# Minibinder variants against an actinomycete MBL-fold metallo-hydrolase

A phenylalanine at the entrance to a glycine-rich loop is the landmark of this site on an MBL-fold metallo-hydrolase from Actinomycetes. The starting 64-residue minibinder surrounds that loop with helices and pairs a short strand with one of the target's.

Target sequence, possibly one domain of the protein: MDLVRTKGVFALDGQSFDVENNIWLVGDDREVLVIDAAHDAGPIIEGIDERRVVAIVCTHGHNDHINAALDVHGFVGQVPIALHDDDRMLWSQIYVARGPDMPLRDGQTFEVAGARLRVIHTPGHSPGGVCLYLESEGVLFSGDTLFKGGPGATGRSFSDFPTIIESIRTKLATDGPRPQFFLLPHRPQQ

Starting binder: DIEERLEELFELFEEAMEAVLKRRGIYVYFEKDPDEYKEYVKKVYTEEQLEILESLVKELRRRV

Here is the predicted structure of the unmutated complex.
């Protein structure tokens, strides 16, 4: 698990903000999955090093989560760029000539370095926002659905506050993607 | 008044959410520094949104 930080601009609805984004490199010493390629492909490519990239996954379609995705893809070659279909209009505001390669779906999984990464659809910050759950490690990559101190921001185009609250309540604060029955063998199956 | 209540709710949310996720064995890796988020949302939260968040925080605390 490696962290790359890049600086750039978040821009939406005619407003701009200077931001620093975390890019998560999930894998081992041989292969890696890239989460939210942002701003500057150089540091991301350096962090990948000589590892095989299995996918470039976008938690949502805002510019500061996708705007280095094509540059990274161009360097590493034949890998899918994955984004939930409900965010394609956000993607299209940034990239005109090329769409993502693979639609994300709730419950979909990626395998990387023998670990399973599960997609959880958590709309509200954007319609296609997802979290990614690394099952073997119990690690959740929350994207912009959940910040440390609160729900992800709403108020921009295509966001909805009641929706993000419901996503948090029902998807993150519940028995969610982790199969509780398999971890608690004394509980009867329903 | 809204801003003060919101700061208190964010502290309670953070504590309750972390406890709920920890009980499930879930650790969260965040995409951004939370300070910029908090300053922005203090300016845009409505009373209705604050009440919805308060309801969620109470629900989370009952699960802890």

Every structure here, like every gain, loss or tie, is computed rather than measured. Each variant is made from, and compared with, the best design so far, called the parent.

## G to D at position 25, L to R at 56, L to F at 60

Binder G25, in a loop, grazes target G138. In the third helix, L56 rests against target I165 and R169, and L60 brushes target A173. Relative to the parent, the mutations greatly weaken the predicted association.

Binder D25 skims target G138 and R187, and F60 reaches target R169 and A173, but R56 keeps only target I165. Placing a positive charge near target R169 may contribute, though no mutation is isolated.

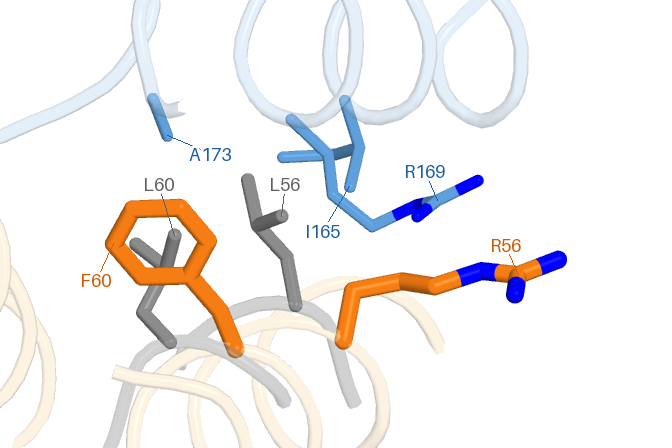
L to R at position 56 and L to F at 60, with the old binder overlaid on the new pose, old side chains gray, new ones orange and target I165, R169 and A173 blue. Each close-up shows one of several predicted models, with close polar atoms joined by dashes; some don't hold up in repeat predictions, and the text doesn't count them.

## Y to T at position 37

Binder Y37, in the second helix, leans on target F147 and A153. If we introduce threonine, we see about the same predicted binding.

T37 only grazes those residues, suggesting that the tyrosine ring brings little net benefit.

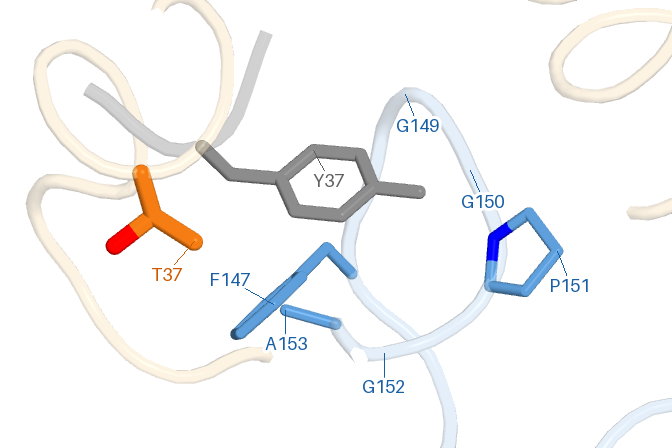
Y to T at position 37, beside target F147 and A153.

## Y to K at position 27

Binder Y27, in the strand, forms backbone hydrogen bonds with target G138 and L140. The lysine variant should bind about as avidly as the parent.

K27 keeps those bonds, which probably explains the tolerance: they need no particular side chain.

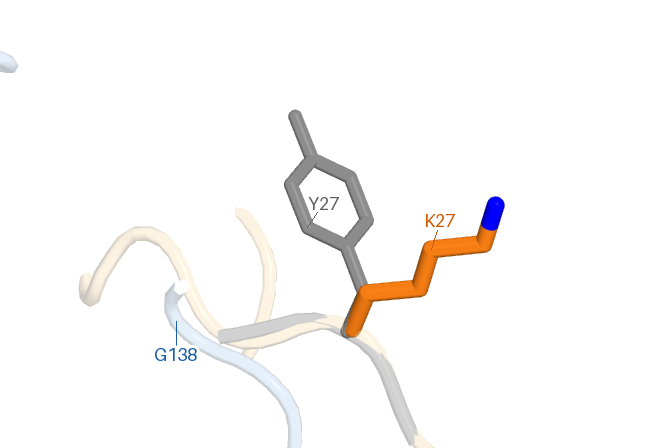
Y to K at position 27, beside target G138.

## F to A at position 30, E to P at 31, P to V at 34

After the strand, binder F30 touches target L146, F147 and K148, and its backbone bonds to target N22 and W24. Binder E31 pairs with target N22 and lies against target D36, H65 and G143, while binder P34 meets target K148. The computed consequence for complex formation is little difference.

All the new side chains touch target F147, but A30 loses target L146, K148 and W24. Removing the acid beside target D36 may offset that loss.

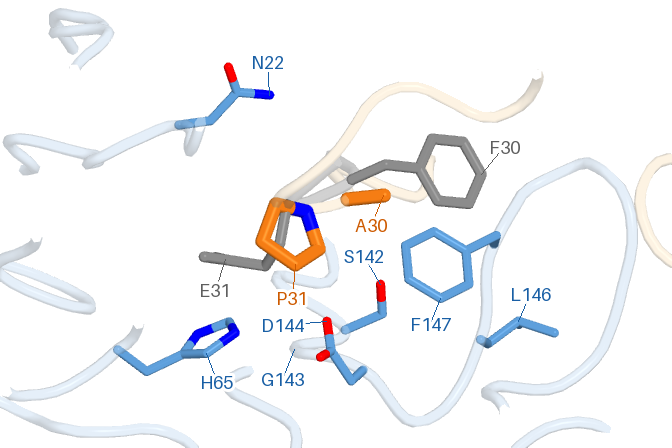
F to A at position 30 and E to P at 31, near target N22, H65, G143 and F147.

## F to Y at position 13

Binder F13, in the first helix, nestles against target L146, G150 and P151. With tyrosine, the modelled interface is much less stable.

Y13 trades target L146 for G149, binder M17 loses target L172, and binder F30 loses its bond to target W24. The added hydroxyl may disturb this parent's fit, though the contacts leave the cause uncertain.

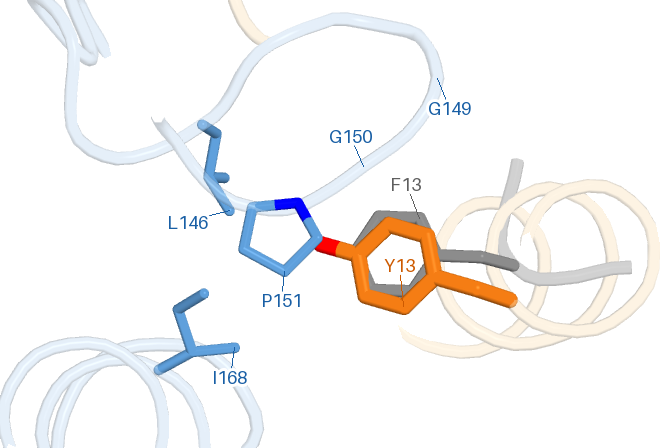
F to Y at position 13, near target L146, G149, G150 and P151.

## Y to I at position 37

The parent's Y37 still lies against target F147 and A153. Once isoleucine is introduced, the design becomes a tighter binder in the prediction, and the new parent.

I37 turns to target F10 and F17, a nonpolar patch that plausibly suits it better than it would the smaller, polar threonine. Binder R23 also gains a salt bridge with target D175.

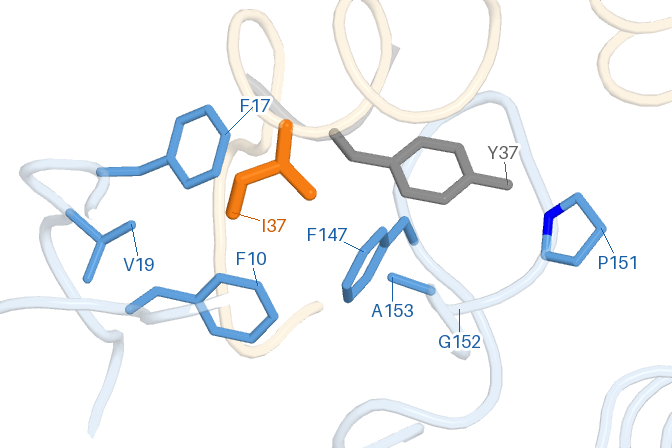
Y to I at position 37, among target F10, F17, V19, F147 and A153.

## E to G at position 31

Binder E31 touches target H65 and G143 and holds its negative charge near target D36. Relative to the parent, glycine strengthens the predicted association and is carried forward.

G31 keeps the backbone bond to target N22, and binder D33 gains one to target E20. Relief of charge repulsion is a likely reason, perhaps helped by glycine's flexibility. Proline also removed the charge, but its companion mutations may have masked any benefit.

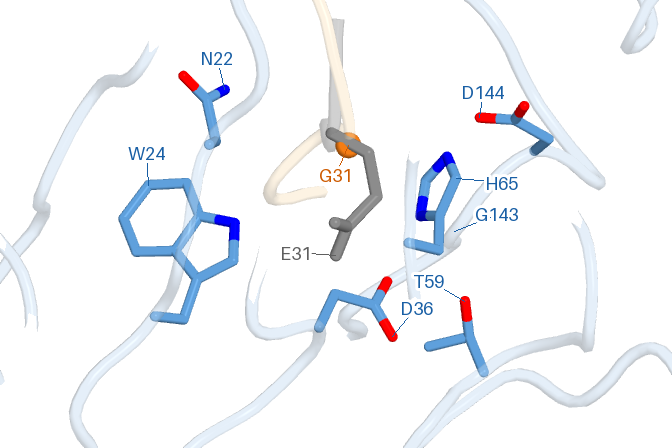
E to G at position 31, near target N22, D36, H65 and G143.

## R to K at position 24

Binder R24, ending the first helix, hydrogen-bonds to target L172, T174 and G176 and lies along that loop as far as P179. If we introduce lysine, predicted binding holds roughly steady.

K24 sheds most of these contacts but still bonds to the backbone of target L172 and T174, which may be enough.

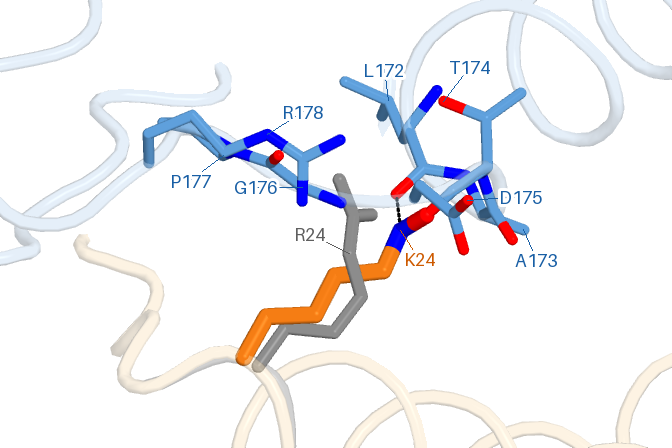
R to K at position 24, beside target L172, T174 and G176.

## Y to A at position 29, F to A at 30, I to Q at 37

Binder Y29, in the strand, contacts target M1, W24, V139 and F141. Binder F30 covers target L146 through K148, and binder I37 meets target F10, F17 and V19. This variant should bind less avidly than the parent.

The alanines keep their backbone bonds but lose target M1, V139, L146 and K148, while Q37 shifts to target F147. Lost aromatic surface is a plausible cause, though the shares cannot be separated.

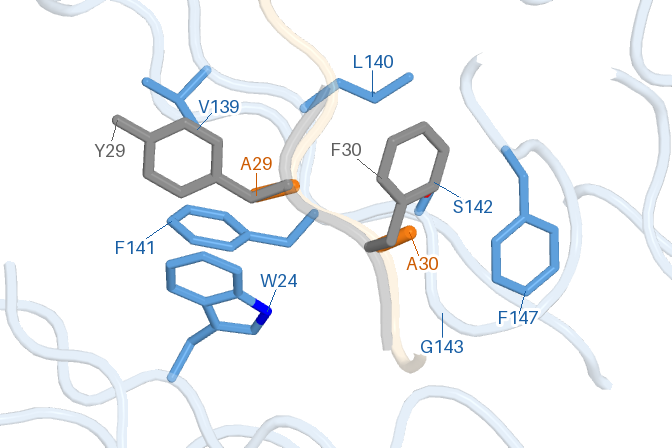
Y to A at position 29 and F to A at 30, near target W24, V139, F141 and F147.

## F to W at position 30

Binder F30 again starts against target L146, F147 and K148. The computed consequence of tryptophan for complex formation is a loss.

W30 gives up target L146, and binder D33 loses its backbone bond to target E20. The larger ring may fit poorly and displace the binder's loop.

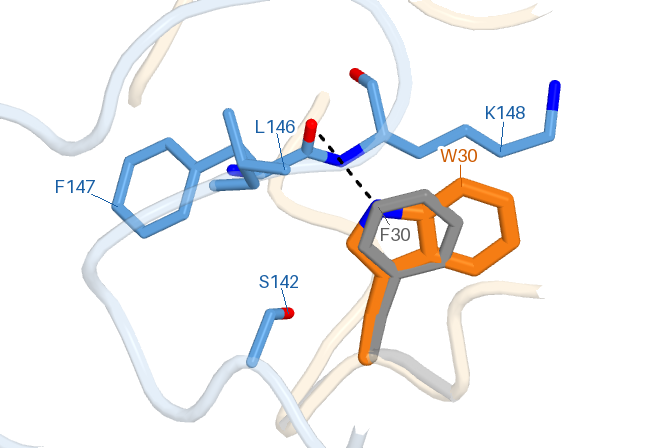
F to W at position 30, beside target L146, F147 and K148.

## I to A at position 26, Y to F at 45, I to T at 52

In the binder's loops, I26 touches target Y133 and P179, and Y45 touches target F161. Binder I52, in the third helix, meets target F161 and I165. After these mutations, the modelled interface is less stable.

F45 and T52 keep their partners, but A26 loses target P179, and binder E14 loses its salt bridge with target K148. Reduced nonpolar bulk at positions 26 and 52 may be responsible.

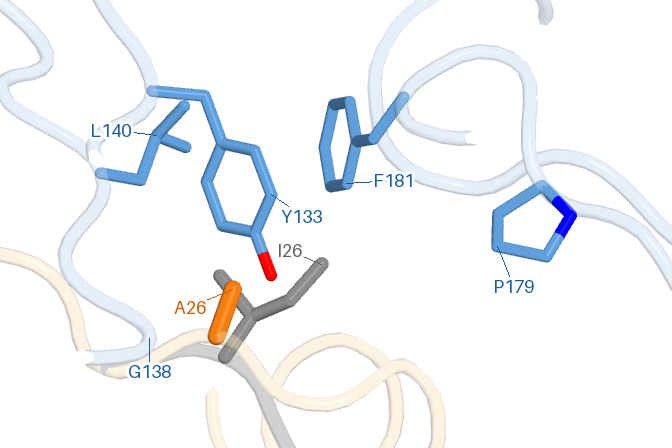
I to A at position 26, near target Y133, L140 and P179.

## F to L at position 10, F to L at 13, Y to A at 40

Binder F10 brushes target G149 and P151, beside binder F13 on target L146, G150 and P151. In the second helix, binder Y40 contacts target L12, D13, Q15 and F17. Once these mutations are introduced, the design is expected to be a far weaker binder.

The leucines only skim the glycine-rich loop, and A40 has no lasting contact. Flat rings may cover this surface better, but no single replacement can be blamed.

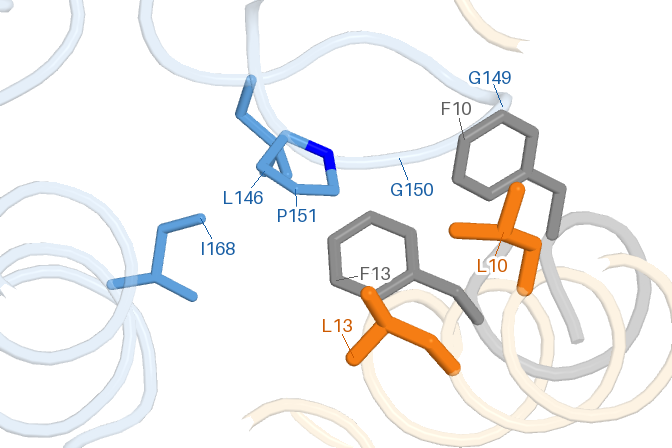
F to L at positions 10 and 13, beside target L146, G149, G150 and P151.

## F to Y at position 13, with G31 and I37

In this parent too, binder F13 touches target L146, G150 and P151. Tyrosine leaves the predicted association essentially unaltered.

Y13 again trades target L146 for G149, but now binder M17 picks up L146. That may compensate, so the earlier penalty appears to depend on the surrounding design.

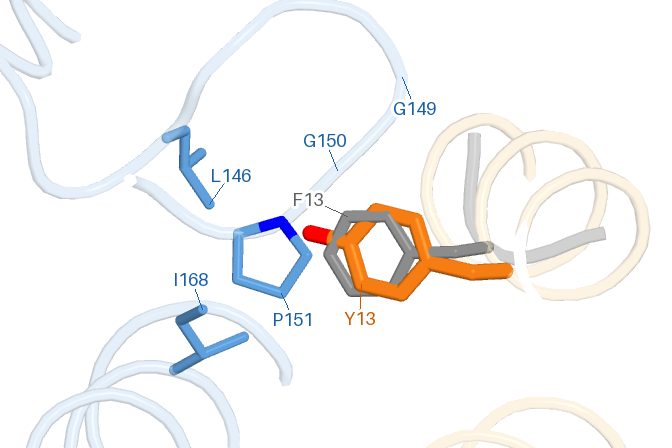
F to Y at position 13, near target L146, G149, G150 and P151.

## R to A at position 23

Binder R23, late in the first helix, has no persistent target contact in this parent. If we introduce alanine, we see looser predicted binding.

A23 makes no lasting contact either, while neighbouring R24 loosens its hold on target T174. The effect may be indirect, but the contacts do not explain it well.

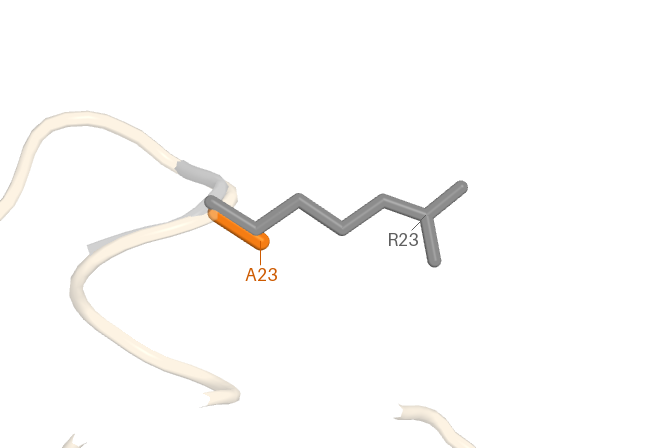
R to A at position 23, with no target residue close enough to draw.

## F to M at position 30, K to E at 38, E to K at 59

Binder F30 covers target L146 through K148, and K38, in the second helix, bonds to the backbone of target K148. Binder E59, in the third helix, forms a salt bridge with target R169. This variant should bind much less avidly than the parent.

M30 loses target L146, E38 has no stable contact, and K59 puts a like charge beside target R169. That repulsion is a plausible contributor among the three changes.

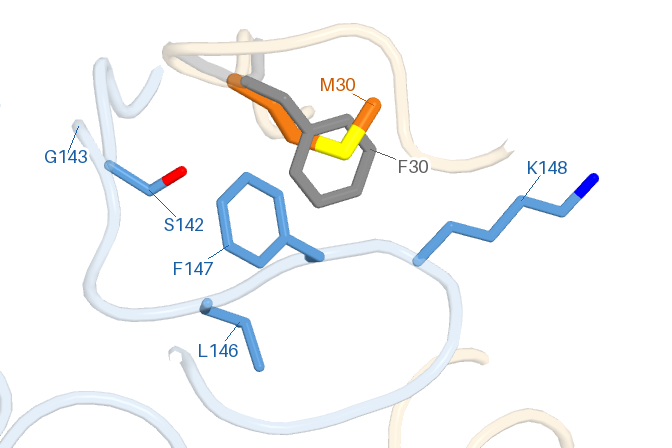
F to M at position 30, beside target L146, F147 and K148.

## F to Y at position 10, Q to L at 49, L to K at 53

Binder F10 grazes target G149 and P151. In the third helix, Q49 touches target F161 and L53 touches target P151. The computed consequence for complex formation is a large loss.

The complex cannot be modelled reliably, so no new contacts can be read. Burying a lysine against target P151 could be costly, but that is conjecture.

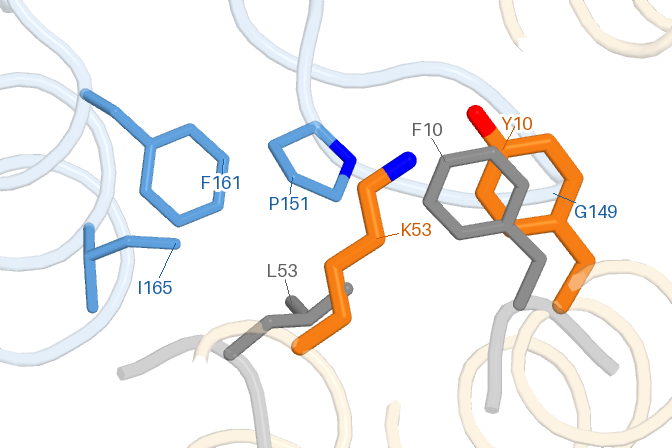
L to K at position 53 and F to Y at 10, with target G149, P151, F161 and I165.

## Y to V at position 27, I to Q at 37, Q to K at 49

Binder Y27 pairs with the backbone of target G138 and L140. Binder I37 meets target F10, F17 and V19, and binder Q49 meets target F161. After these mutations, the modelled interface is more stable, and all three are kept.

V27, a good strand former, preserves the pairing, and K49 still touches target F161. Q37 lies against target F147 and A153 and hydrogen-bonds to the A153 backbone, while binder F10 settles onto the glycine-rich loop. The new bond may help, but Q37 also appeared in a weaker variant, so credit belongs to the combination.

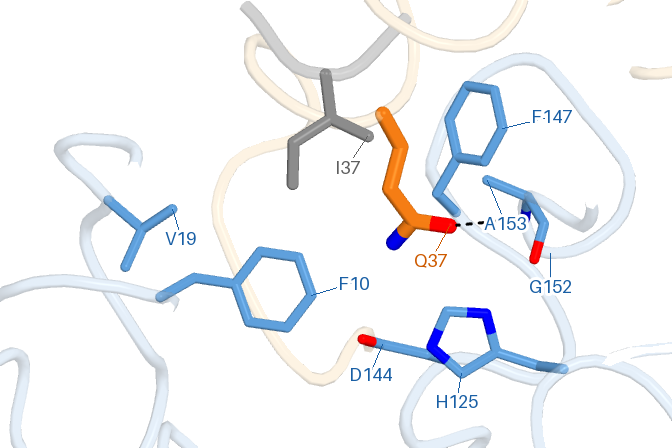
I to Q at position 37, among target F10, V19, F147 and A153.

## What the predictions favor

This last variant is the best overall, with a confidently modelled interface and much stronger predicted binding than the start. It differs by V27, G31, Q37 and K49.

Final binder: DIEERLEELFELFEEAMEAVLKRRGIVVYFGKDPDEQKEYVKKVYTEEKLEILESLVKELRRRV

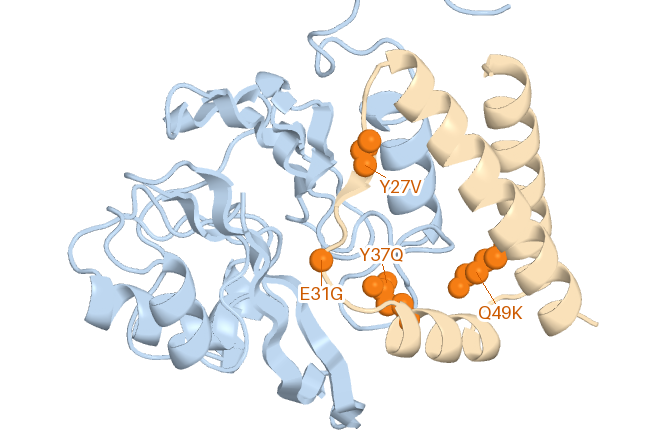
The final complex, with the target pale blue, the binder pale orange and side chains that differ from the start shown as orange spheres.

The predictions favor aromatic cover for target L146 through P151, supplied by binder F10, F13 and F30, and for target W24 and F141, supplied by Y29. Tryptophan at position 30 is unfavorable, and tyrosine at 13 is at best neutral. Backbone pairing through positions 27 to 33 anchors the binder, with side-chain freedom at 27. Position 31 favors glycine over an acid facing target D36. Position 37 can use isoleucine against target F10 and F17 or, in the final combination, glutamine against target A153.

Binder positions 52, 53 and 56 appear to need nonpolar side chains against target P151, F161 and I165, with an acid at 59 facing target R169, although that evidence comes from combined mutations. Position 24 accepts arginine or lysine, and R23 is worth keeping. The predictions argue against stripping several rings at once or placing like charges beside target D36 or R169.